The target was the sigma 54 modulation protein / S30EA ribosomal protein from the Microgenomates group, possibly a single domain of it: MGIMELVMRIGFLWSGLDNKKERREGVVRKRLMSLGRLLSNFSKESQRARVGIYKRERWGYRVKFEMELPGKKIFAEGKGKDLIKTVVEVREKVKRQIKGHVERLRGN

The starting binder was a nanobody (VHH): QVQLQESGGGLVQAGGSLRLSCTTSGLTERLNRYSWFRQAPGEEREFVGAIRWFGFSRDYADSVKGRFTISRDNAKNTFYLQMNSLKTEDTAVYYCAASERFPAGGDEEYDYWGQGTQVTVSS

Predicted complex (target, then binder):
Amino acid sequence: MGIMELVMRIGFLWSGLDNKKERREGVVRKRLMSLGRLLSNFSKESQRARVGIYKRERWGYRVKFEMELPGKKIFAEGKGKDLIKTVVEVREKVKRQIKGHVERLRGN
Amino acid sequence: QVQLQESGGGLVQAGGSLRLSCTTSGLTERLNRYSWFRQAPGEEREFVGAIRWFGFSRDYADSVKGRFTISRDNAKNTFYLQMNSLKTEDTAVYYCAASERFPAGGDEEYDYWGQGTQVTVSS
């Protein structure tokens, strides 16, 4: 008997933020880990995400998120001047896709 | 605003292997889809394979499935075509291509193209 553990693993790709302190990776990871509650019905192998964060001086940040769930490939992106706000906006797009997928699997 | 350049083409014996590279430059953060195509003399350009996401979603033409693998190097703005078990029918000019469009929705049109690299497989 096994209990499915809720452990989302995130691989980061950083572009334009060579100074690791400016990346604030711990903060970004923490904001994204809240998605883990939505993944409780999926296997550990399904709880892997890739996150791309791109910075350009003139227009700020672009954030990309991808994850593969059984029966659904999740992709979302967003742009903004504030890194954390942009990450949160992308997270909300991902959250909606996960919730919609879970609902479809339950036949709702 | 995006430029693509292939490299790694050449002459190889049937049964051999070859790895093609496509280096991307410019506004590469806009790219959401990466693909290889090929064109043999007198034939229409044909799809070889694509990465539709950061590497989680890969798609291949039936003729190359199991022999060719597309991959991407996160740090180098480069994606690759690893070609194994090559056959004389794989002889073609190979093109890399990329698109800004979202992978969802099935749109296969590509905005950016390389100039091509020749691959010749001898028997």
């Amino acid at each position: 008997m096994g209990i499915m553990e809720l452990v989302m693993r995130i691989g980061f790709l950083w572009s334009g933020l060579d100074n690791k302190k400016e990346r604030r990776e711990g903060v970004v990871r923490k904001r994204l880990m809240s998605l883990g509650r939505l993944l409780s019905n999926f296997s550990k192998e399904s709880q892997r995400a890739r996150v791309g964060i791109y910075k350009r001086e003139r227009w700020g940040y672009r954030v990309k998120f991808e994850m593969e769930l059984p029966g659904k490939k999740i992709f979302a992106e967003g742009k903004g001047k504030d890194l954390i706000k942009t990450v949160v906006e992308v997270r909300e797009k991902v959250k909606r896709q996960i919730k919609g997928h879970v609902e479809r699997l339950r036949g709702n | 605003q995006v430029q693509l350049q292939e490299s790694g083409g050449g002459l190889v014996q049937a049964g051999g292997s070859l790895r093609l590279s496509c280096t991307t430059s410019g506004l590469t953060e806009r790219l959401n889809r990466y693909s290889w195509f090929r064109q043999a003399p007198g034939e229409e350009r044909e799809f070889v394979g694509a990465i539709r996401w950061f590497g989680f979603s890969r798609d291949y033409a039936d003729s190359v499935k199991g022999r060719f693998t597309i991959s991407r190097d996160n740090a180098k703005n480069t994606f690759y075509l690893q070609m194994n078990s090559l056959k004389t029918e794989d002889t073609a000019v190979y093109y890399c291509a990329a698109s800004e469009r979202f992978p969802a929705g099935g749109d296969e049109e590509y905005d950016y193209w390389g100039q091509g690299t020749q691959v010749t497989v001898s028997s």

The site lay on the target's β-strands, taking in L13 and parts of the stretch from R48 to E77. Residues are numbered sequentially along each chain, without an antibody numbering scheme. All structures and outcomes here were computed, and none was measured. The starting nanobody could not be placed reliably on the target.

## Trial 1: L27N and S57M

The binder received L27N in CDR1 and S57M in CDR2, where neither original residue had a known partner. Computed binding went down. The variant also lacked a dependable pose, so contacts could not explain the loss.

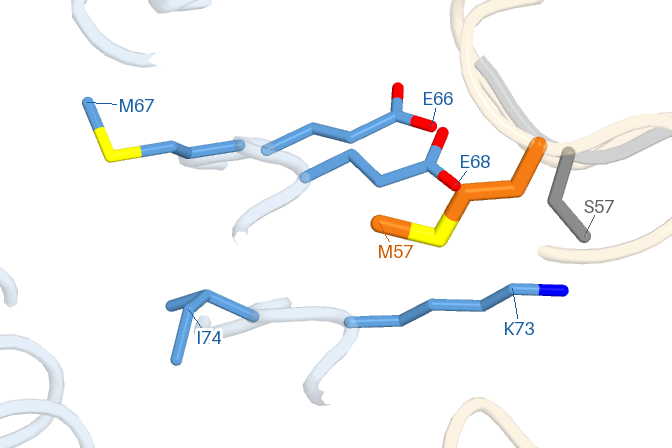
S57M near target E66, E68 and K73, with the old side chain in gray, the new one in orange and target residues in blue. Throughout, dashed lines are the polar contacts of just the one model drawn; the text goes by what most predictions agree on, which may be fewer bonds.

## Trial 2: E29I and W53I

Isoleucine replaced both E29 in CDR1 and W53 in CDR2 of the unplaced starting design. The predicted effect was negative. A charge and a large ring had been removed together, and without a settled complex their effects could not be separated.

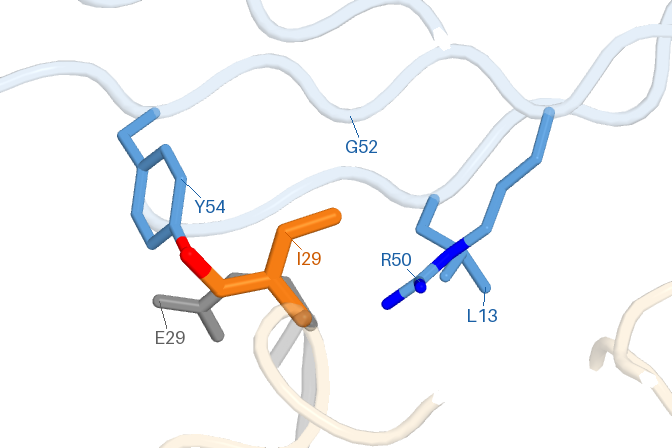
E29I near target L13, R50, G52 and Y54, with the old binder overlaid on the new pose.

## Trial 3: N32Y and W53I

W53I was next paired with N32Y, which put an aromatic ring in place of a small CDR1 amide with no established contacts. The pair was expected to hurt binding. The nanobody's position remained uncertain, leaving no structural explanation.

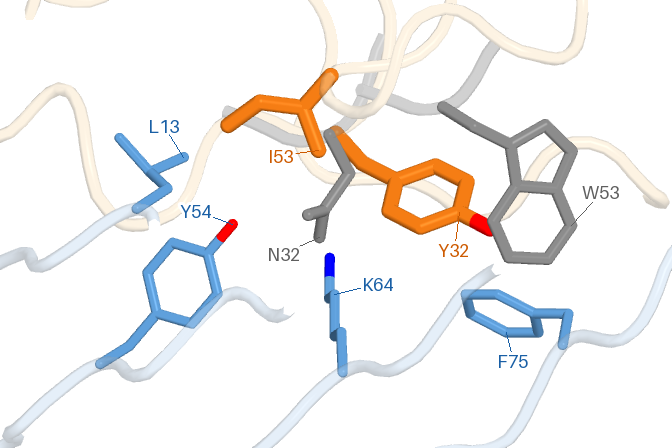
W53I and N32Y near target L13, Y54, K64 and F75, with the old binder overlaid on the new pose.

## Trial 4: W53L and F56K

Two CDR2 aromatics, their partners unknown, were exchanged through W53L and F56K. Computed binding fell, and no reliable pose emerged. Every variant lacking W53 had now fared worse, although each carried a second substitution.

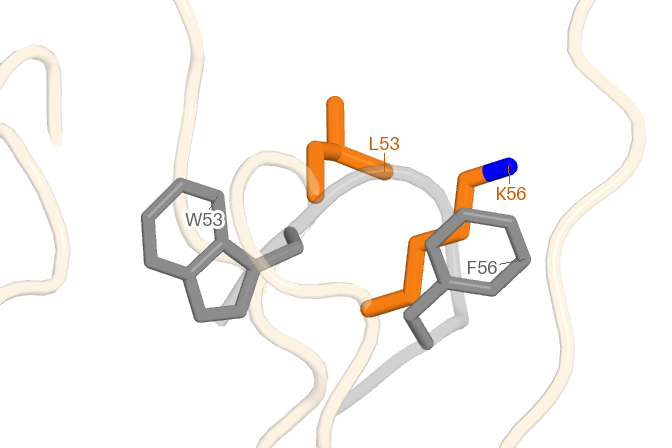
W53L and F56K, with the old binder overlaid on the new pose and no target residue close enough to draw.

## Trial 5: G55L and F102Y

G55L added a side chain in CDR2, and F102Y added a hydroxyl to a CDR3 ring. Neither position had defined contacts beforehand. The modelled interface improved greatly, and this became the best design so far.

A credible pose appeared, in which binder Y102 lay against target E66 and F75 and hydrogen-bonded to E66. Tyrosine suits such a spot, offering a ring to an aromatic neighbour and a donor to a carboxylate. L55 made no lasting contact, but it could have shaped the loop, so the credit belonged to the pair.

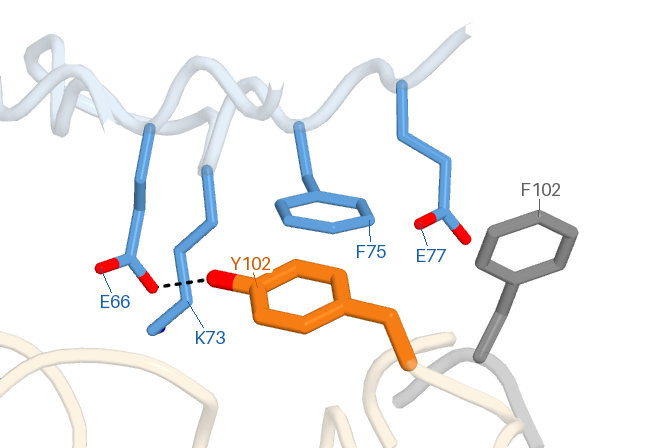
F102Y beside target E66, K73, F75 and E77.

## Trial 6: E29F and Y102V

This trial combined E29F with Y102V. Binder E29 had rested against target Y54, W59 and R62, with a salt bridge to R56 and a backbone hydrogen bond to K64. Y102 had engaged target E66 and F75.

Computed binding dropped sharply, and the defined pose vanished. Phenylalanine cannot form a salt bridge, while valine lacks both ring and hydroxyl. Either loss might have been responsible.

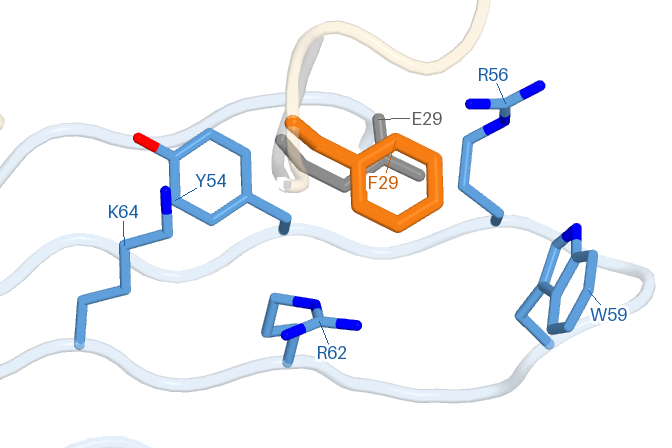
E29F among target Y54, R56, W59, R62 and K64.

## Trial 7: R30S and F56G

R30S removed a CDR1 positive charge close to target R62, while F56G removed a ring that had leaned on target R50. Computed binding was essentially unchanged, and neither substitution was kept.

Binder S30 only grazed target R62 and K64, and G56 had no steady partner. L55, however, now touched target E66 and E68 and made a backbone hydrogen bond to E66. These contacts, or relief of the charge repulsion, may have offset the missing ring.

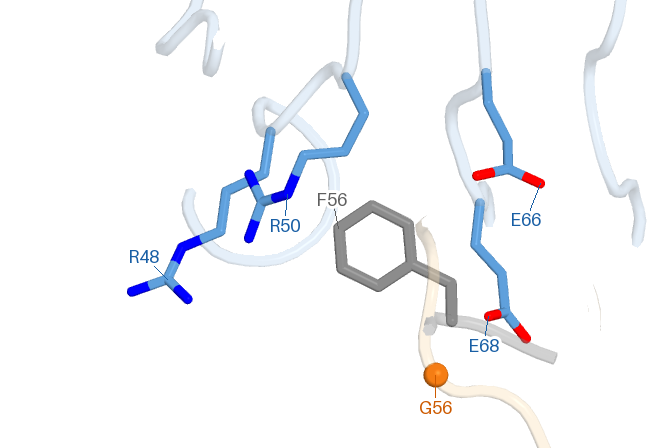
F56G near target R48, R50, E66 and E68.

## Trial 8: E29L and N32D

E29L replaced the binder's salt-bridge partner for target R56. N32D altered an amide that had hydrogen-bonded to target K64 and E77 and touched F75. The predicted effect was strongly negative.

The variant could no longer be placed with confidence. Aspartate lacks asparagine's hydrogen-bond donor and might repel E77, but the simultaneous loss of the acid at 29 was also a plausible cause.

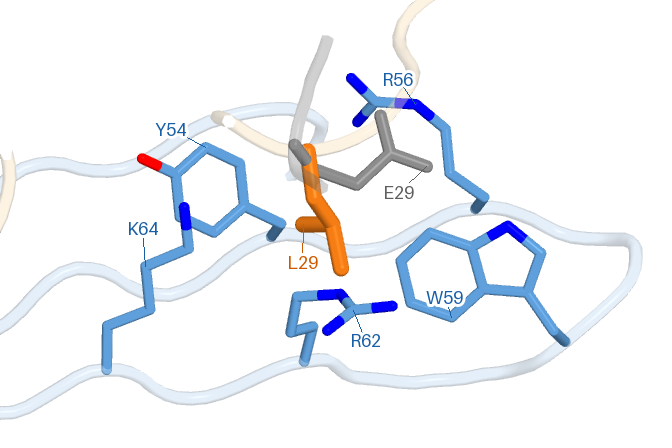
E29L near target Y54, R56, W59, R62 and K64, with the variant overlaid on the earlier pose.

## Trial 9: E29W and S57D

E29W put a large ring in place of the glutamate paired with target R56, and S57D added a charge to a residue touching target K73. The modelled interface deteriorated.

Binder W29 lay against target Y54, R56, W59 and R62 and kept the backbone bond to K64, while D57 gained a salt bridge to K73. The lost bridge to R56 may have outweighed these contacts, though the pairing left that unproven.

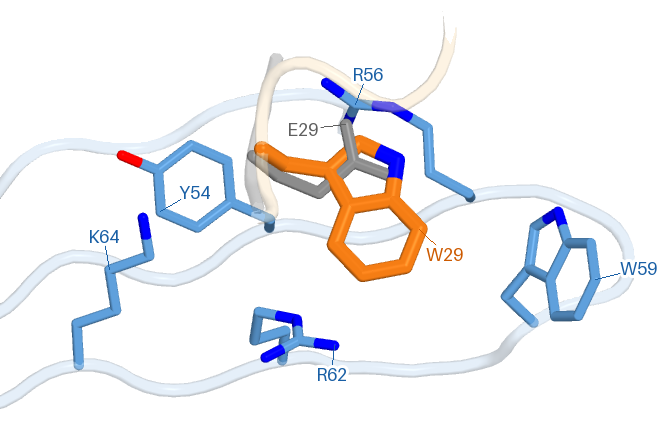
E29W among target Y54, R56, W59, R62 and K64.

## Trial 10: W53K

W53K was made alone. The binder's tryptophan had spread across target R50, V51, G52, K64, E66 and F75, and had hydrogen-bonded to Y54. Computed binding went down steeply, and the pose was lost.

The broad indole probably served as an anchor, covering the surface opened by the target's tiny G52. A narrow lysine could hardly fill that space and would bring positive charge near R50 and K64.

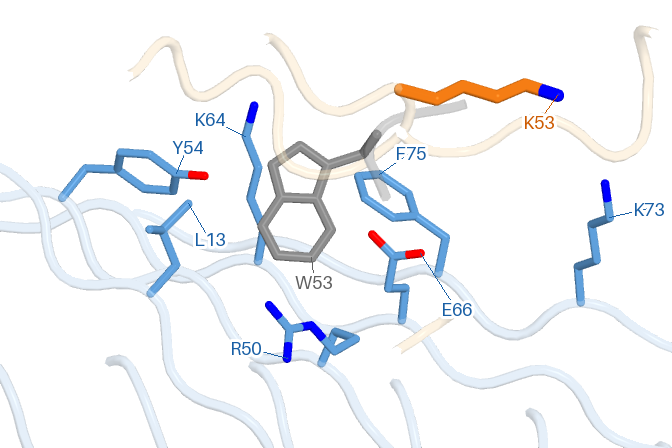
W53K near target L13, R50, Y54, K64, E66 and F75.

## Trial 11: F54D and F56S

F54D and F56S replaced two binder rings that had both touched target R50. F54 had also made a backbone hydrogen bond to target E66. The substitutions were expected to hurt badly.

No trustworthy pose remained. Since F56 had been removed in trial 7 without net cost, suspicion fell on the new acid near E66, or on losing both rings at once.

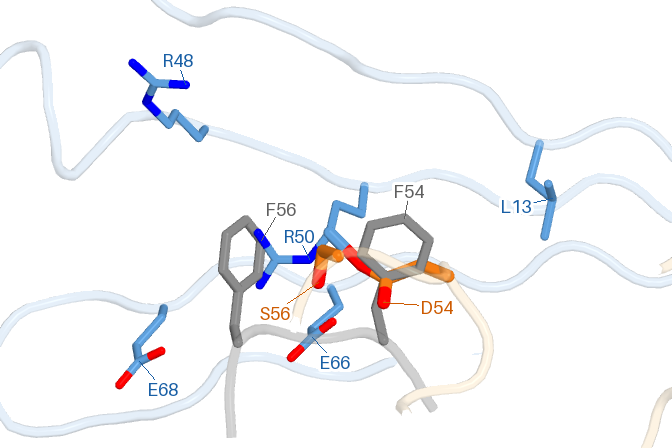
F54D and F56S near target R48, R50, E66 and E68.

## Trial 12: E29H

E29H, on its own, replaced the glutamate that had bridged to target R56 beside Y54, W59 and R62. The predicted effect was negative.

Binder H29 touched all of these residues, kept the backbone bond to target K64 and added a hydrogen bond to R62, but it formed no salt bridge. This suggested that the arginine-rich patch rewarded negative charge more than extra packing or a neutral hydrogen bond.

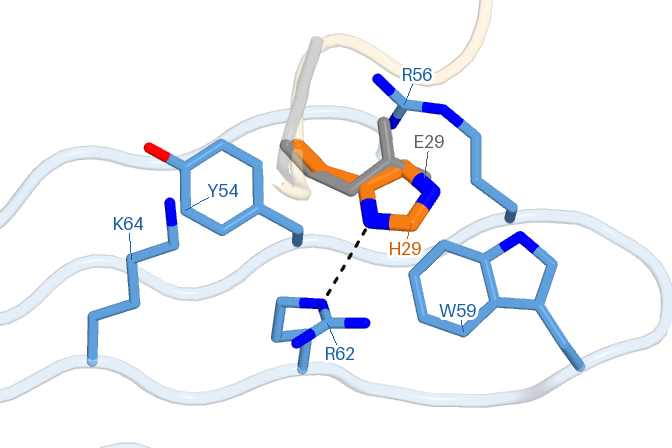
E29H among target Y54, R56, W59, R62 and K64.

## Trial 13: F54S

F54S shrank the binder residue that had lain against target R50 and bonded to E66 through its backbone. Computed binding went up, making this the best design so far.

S54 contacted both residues, with a hydrogen bond to E66 and a backbone hydrogen bond to R50. Binder R52 gained salt bridges to target E66 and E68. In exchange, binder N32 and W53 lost their hydrogen bonds to target E77 and Y54 respectively, and S57 left K73. A small, neutral hydroxyl probably fitted well between the opposite charges of R50 and E66 and let the loop resettle.

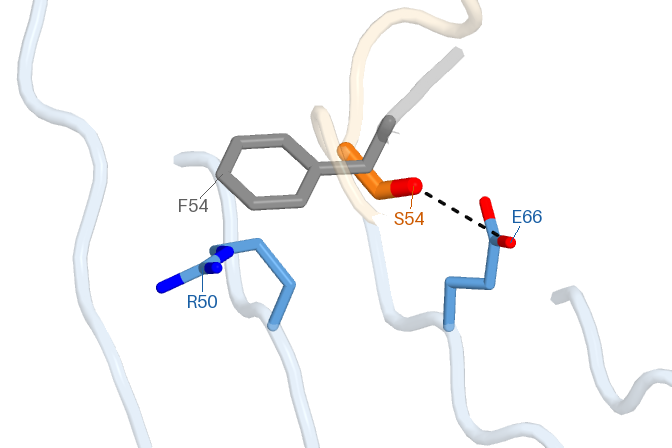
F54S beside target R50 and E66.

## Trial 14: N32D and S54G

N32D changed the amide now bonded to target K64, and S54G removed the side chain between target R50 and E66. The modelled interface deteriorated severely, leaving no reliable pose.

Glycine gave up the hydroxyl and may have loosened CDR2. However, N32D had also been present in the large decline of trial 8, so either substitution could have done the damage.

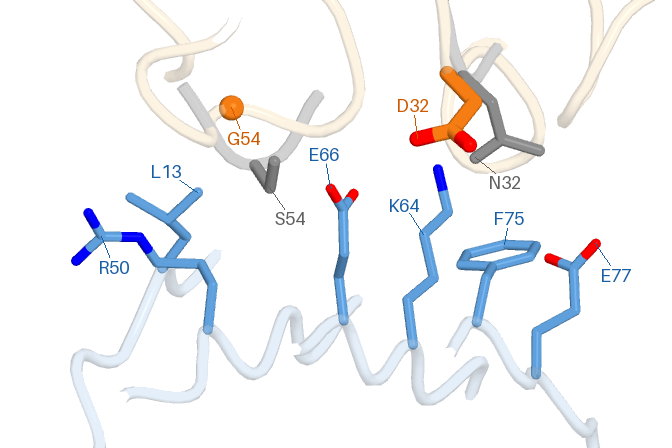
S54G and N32D near target R50, K64, E66, F75 and E77, with the variant overlaid on the earlier pose.

## Trial 15: N32V

N32V alone exchanged the binder's hydrogen-bond partner for target K64 for a nonpolar residue of similar size. The predicted effect was large and negative, and the nanobody's placement became uncertain.

Valine's side chain cannot hydrogen-bond. Together with the aspartate variants, this suggested a need for a neutral amide, able both to accept a bond from target K64 and to donate one to E77.

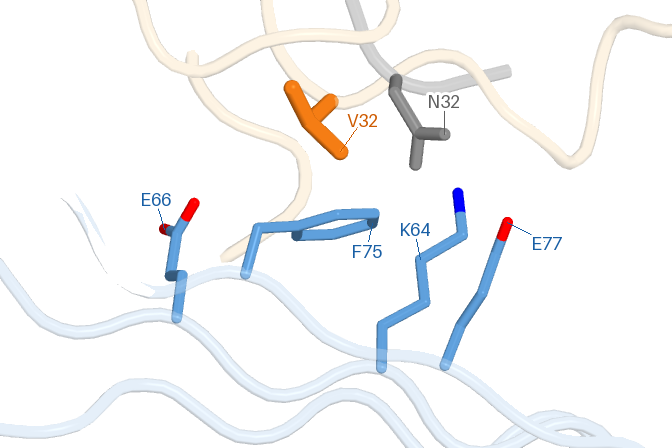
N32V near target K64, E66, F75 and E77.

## Trial 16: R30D and R52N

R30D reversed the binder charge near target R62. R52N shortened an arginine that had formed salt bridges with target E66 and E68 while lying against the like-charged K73. Computed binding fell a long way.

Binder D30 bridged to R62, E29 gained a backbone bond to R62, and N32 regained E77. But N52 kept only a hydrogen bond to E66, S54 lost its backbone bond to R50, and framework residue N74 lost a bond to the backbone of target W14. Weaker support for CDR2 was a possible cause, although neither substitution was tested alone.

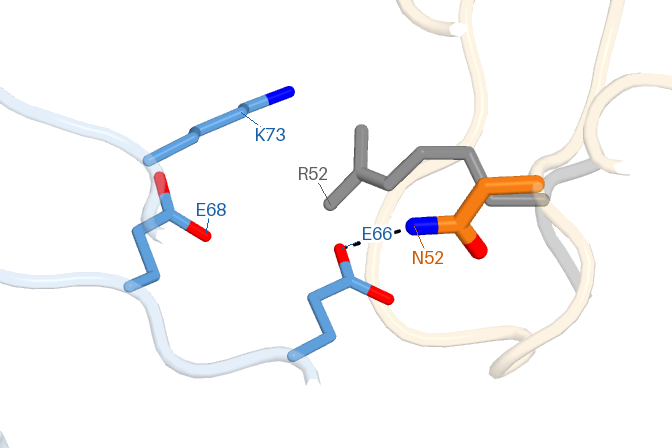
R52N near target E66, E68 and K73.

## Trial 17: R30M

R30M put an uncharged side chain in place of the binder arginine near target R62. The predicted effect was neutral, and R30 was retained.

M30 settled against R62 with no like-charge pairing. As trial 7 had hinted, that repulsion apparently cost little.

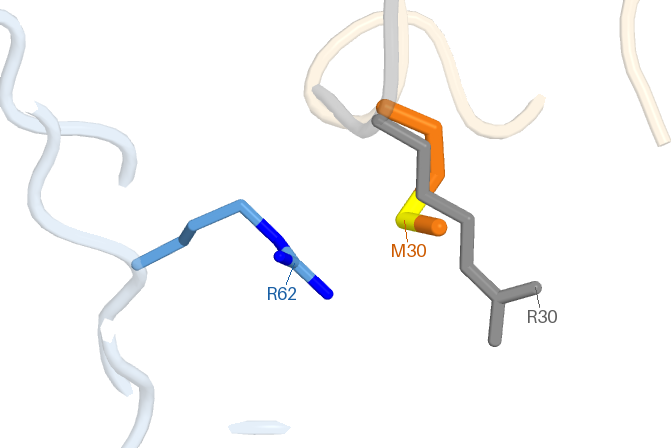
R30M beside target R62.

## Trial 18: E29D and P103D

E29D shortened the acid that had touched target Y54, R56 and R62, bridging to R56 and bonding through its backbone to K64. P103D replaced a CDR3 proline with no steady target contact. The pair was expected to help, and it gave a new best design so far.

Binder D29 formed salt bridges with both R56 and R62, made backbone hydrogen bonds to R62 and K64, and still touched Y54. N32 recovered its bond to target E77, while R52 lost its bridges to E66 and E68. The shorter acid may have drawn CDR1 closer to the strand. D103 found no lasting partner, but an indirect contribution could not be excluded.

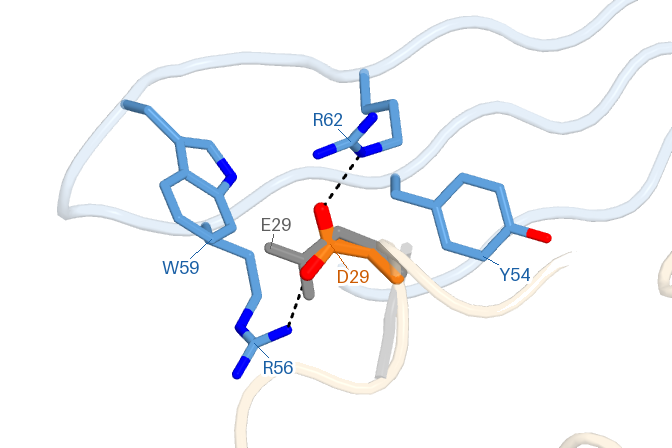
E29D among target Y54, R56, W59 and R62.

## Trial 19: S54D

S54D placed a charge on the binder residue that had touched target R50 and hydrogen-bonded to E66. Computed binding declined, and serine was kept.

D54 made a salt bridge to R50 and a backbone bond to E66, but its carboxylate also sat close to that of E66. Elsewhere, binder W53 regained its bond to target Y54 but left F65, while S57 and N74 touched target K73 and L13 respectively. Repulsion from E66 probably outweighed these gains, consistent with trial 11.

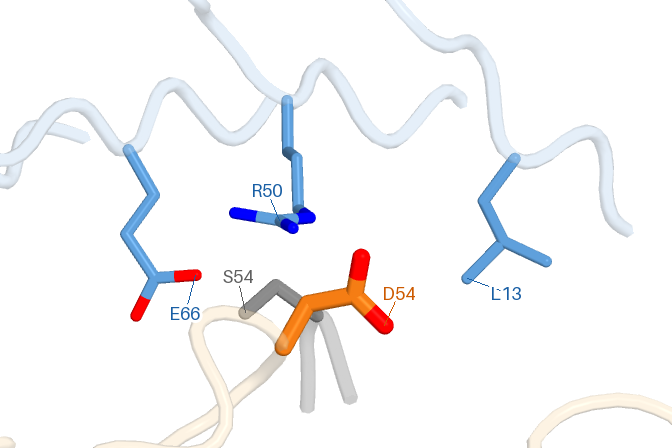
S54D near target L13, R50 and E66.

## The resulting design

The best design overall came from trial 18 and carried E29D, F54S, G55L, F102Y and P103D: QVQLQESGGGLVQAGGSLRLSCTTSGLTDRLNRYSWFRQAPGEEREFVGAIRWSLFSRDYADSVKGRFTISRDNAKNTFYLQMNSLKTEDTAVYYCAASERYDAGGDEEYDYWGQGTQVTVSS

Its computed binding was far better than that of the start, although the modelled interface was only moderately confident.

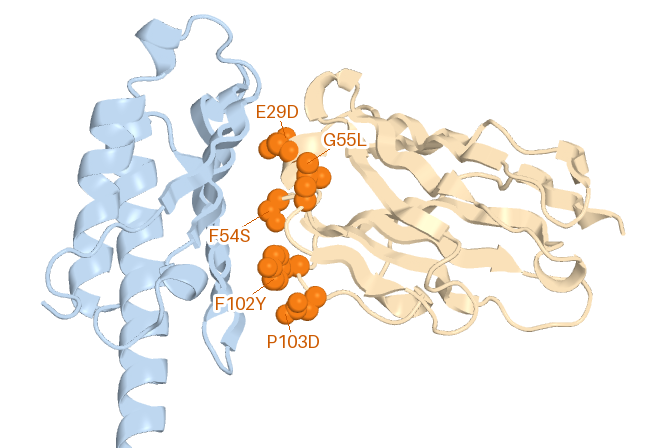
The final complex, with the target in pale blue, the binder in pale orange and the side chains that differ from the start as orange spheres.

The predictions favored a broad aromatic anchor surrounded by well-matched polar groups. At the center, binder W53 covered the target surface around G52, reaching L13, R50, K64, E66 and F75. In CDR1, they favored an acid at 29 facing target R56 and R62, with aspartate in the best design, and asparagine at 32 between K64 and E77. Backbone hydrogen bonds from binder D29 and L31 to K64 completed that edge. Around target E66, they favored neutral hydroxyls: a small serine at 54 and a tyrosine at 102, whose ring also met K73 and F75.

Positions 30 and 56 appeared more tolerant, and R52 seemed worth keeping, though its role was unresolved. The changes to avoid, according to the predictions, were replacing W53, removing the charge at 29, giving up the amide at 32 and putting an acid at 54. A new salt bridge was no assurance of better computed binding when it came with a like-charged neighbour or the loss of other contacts.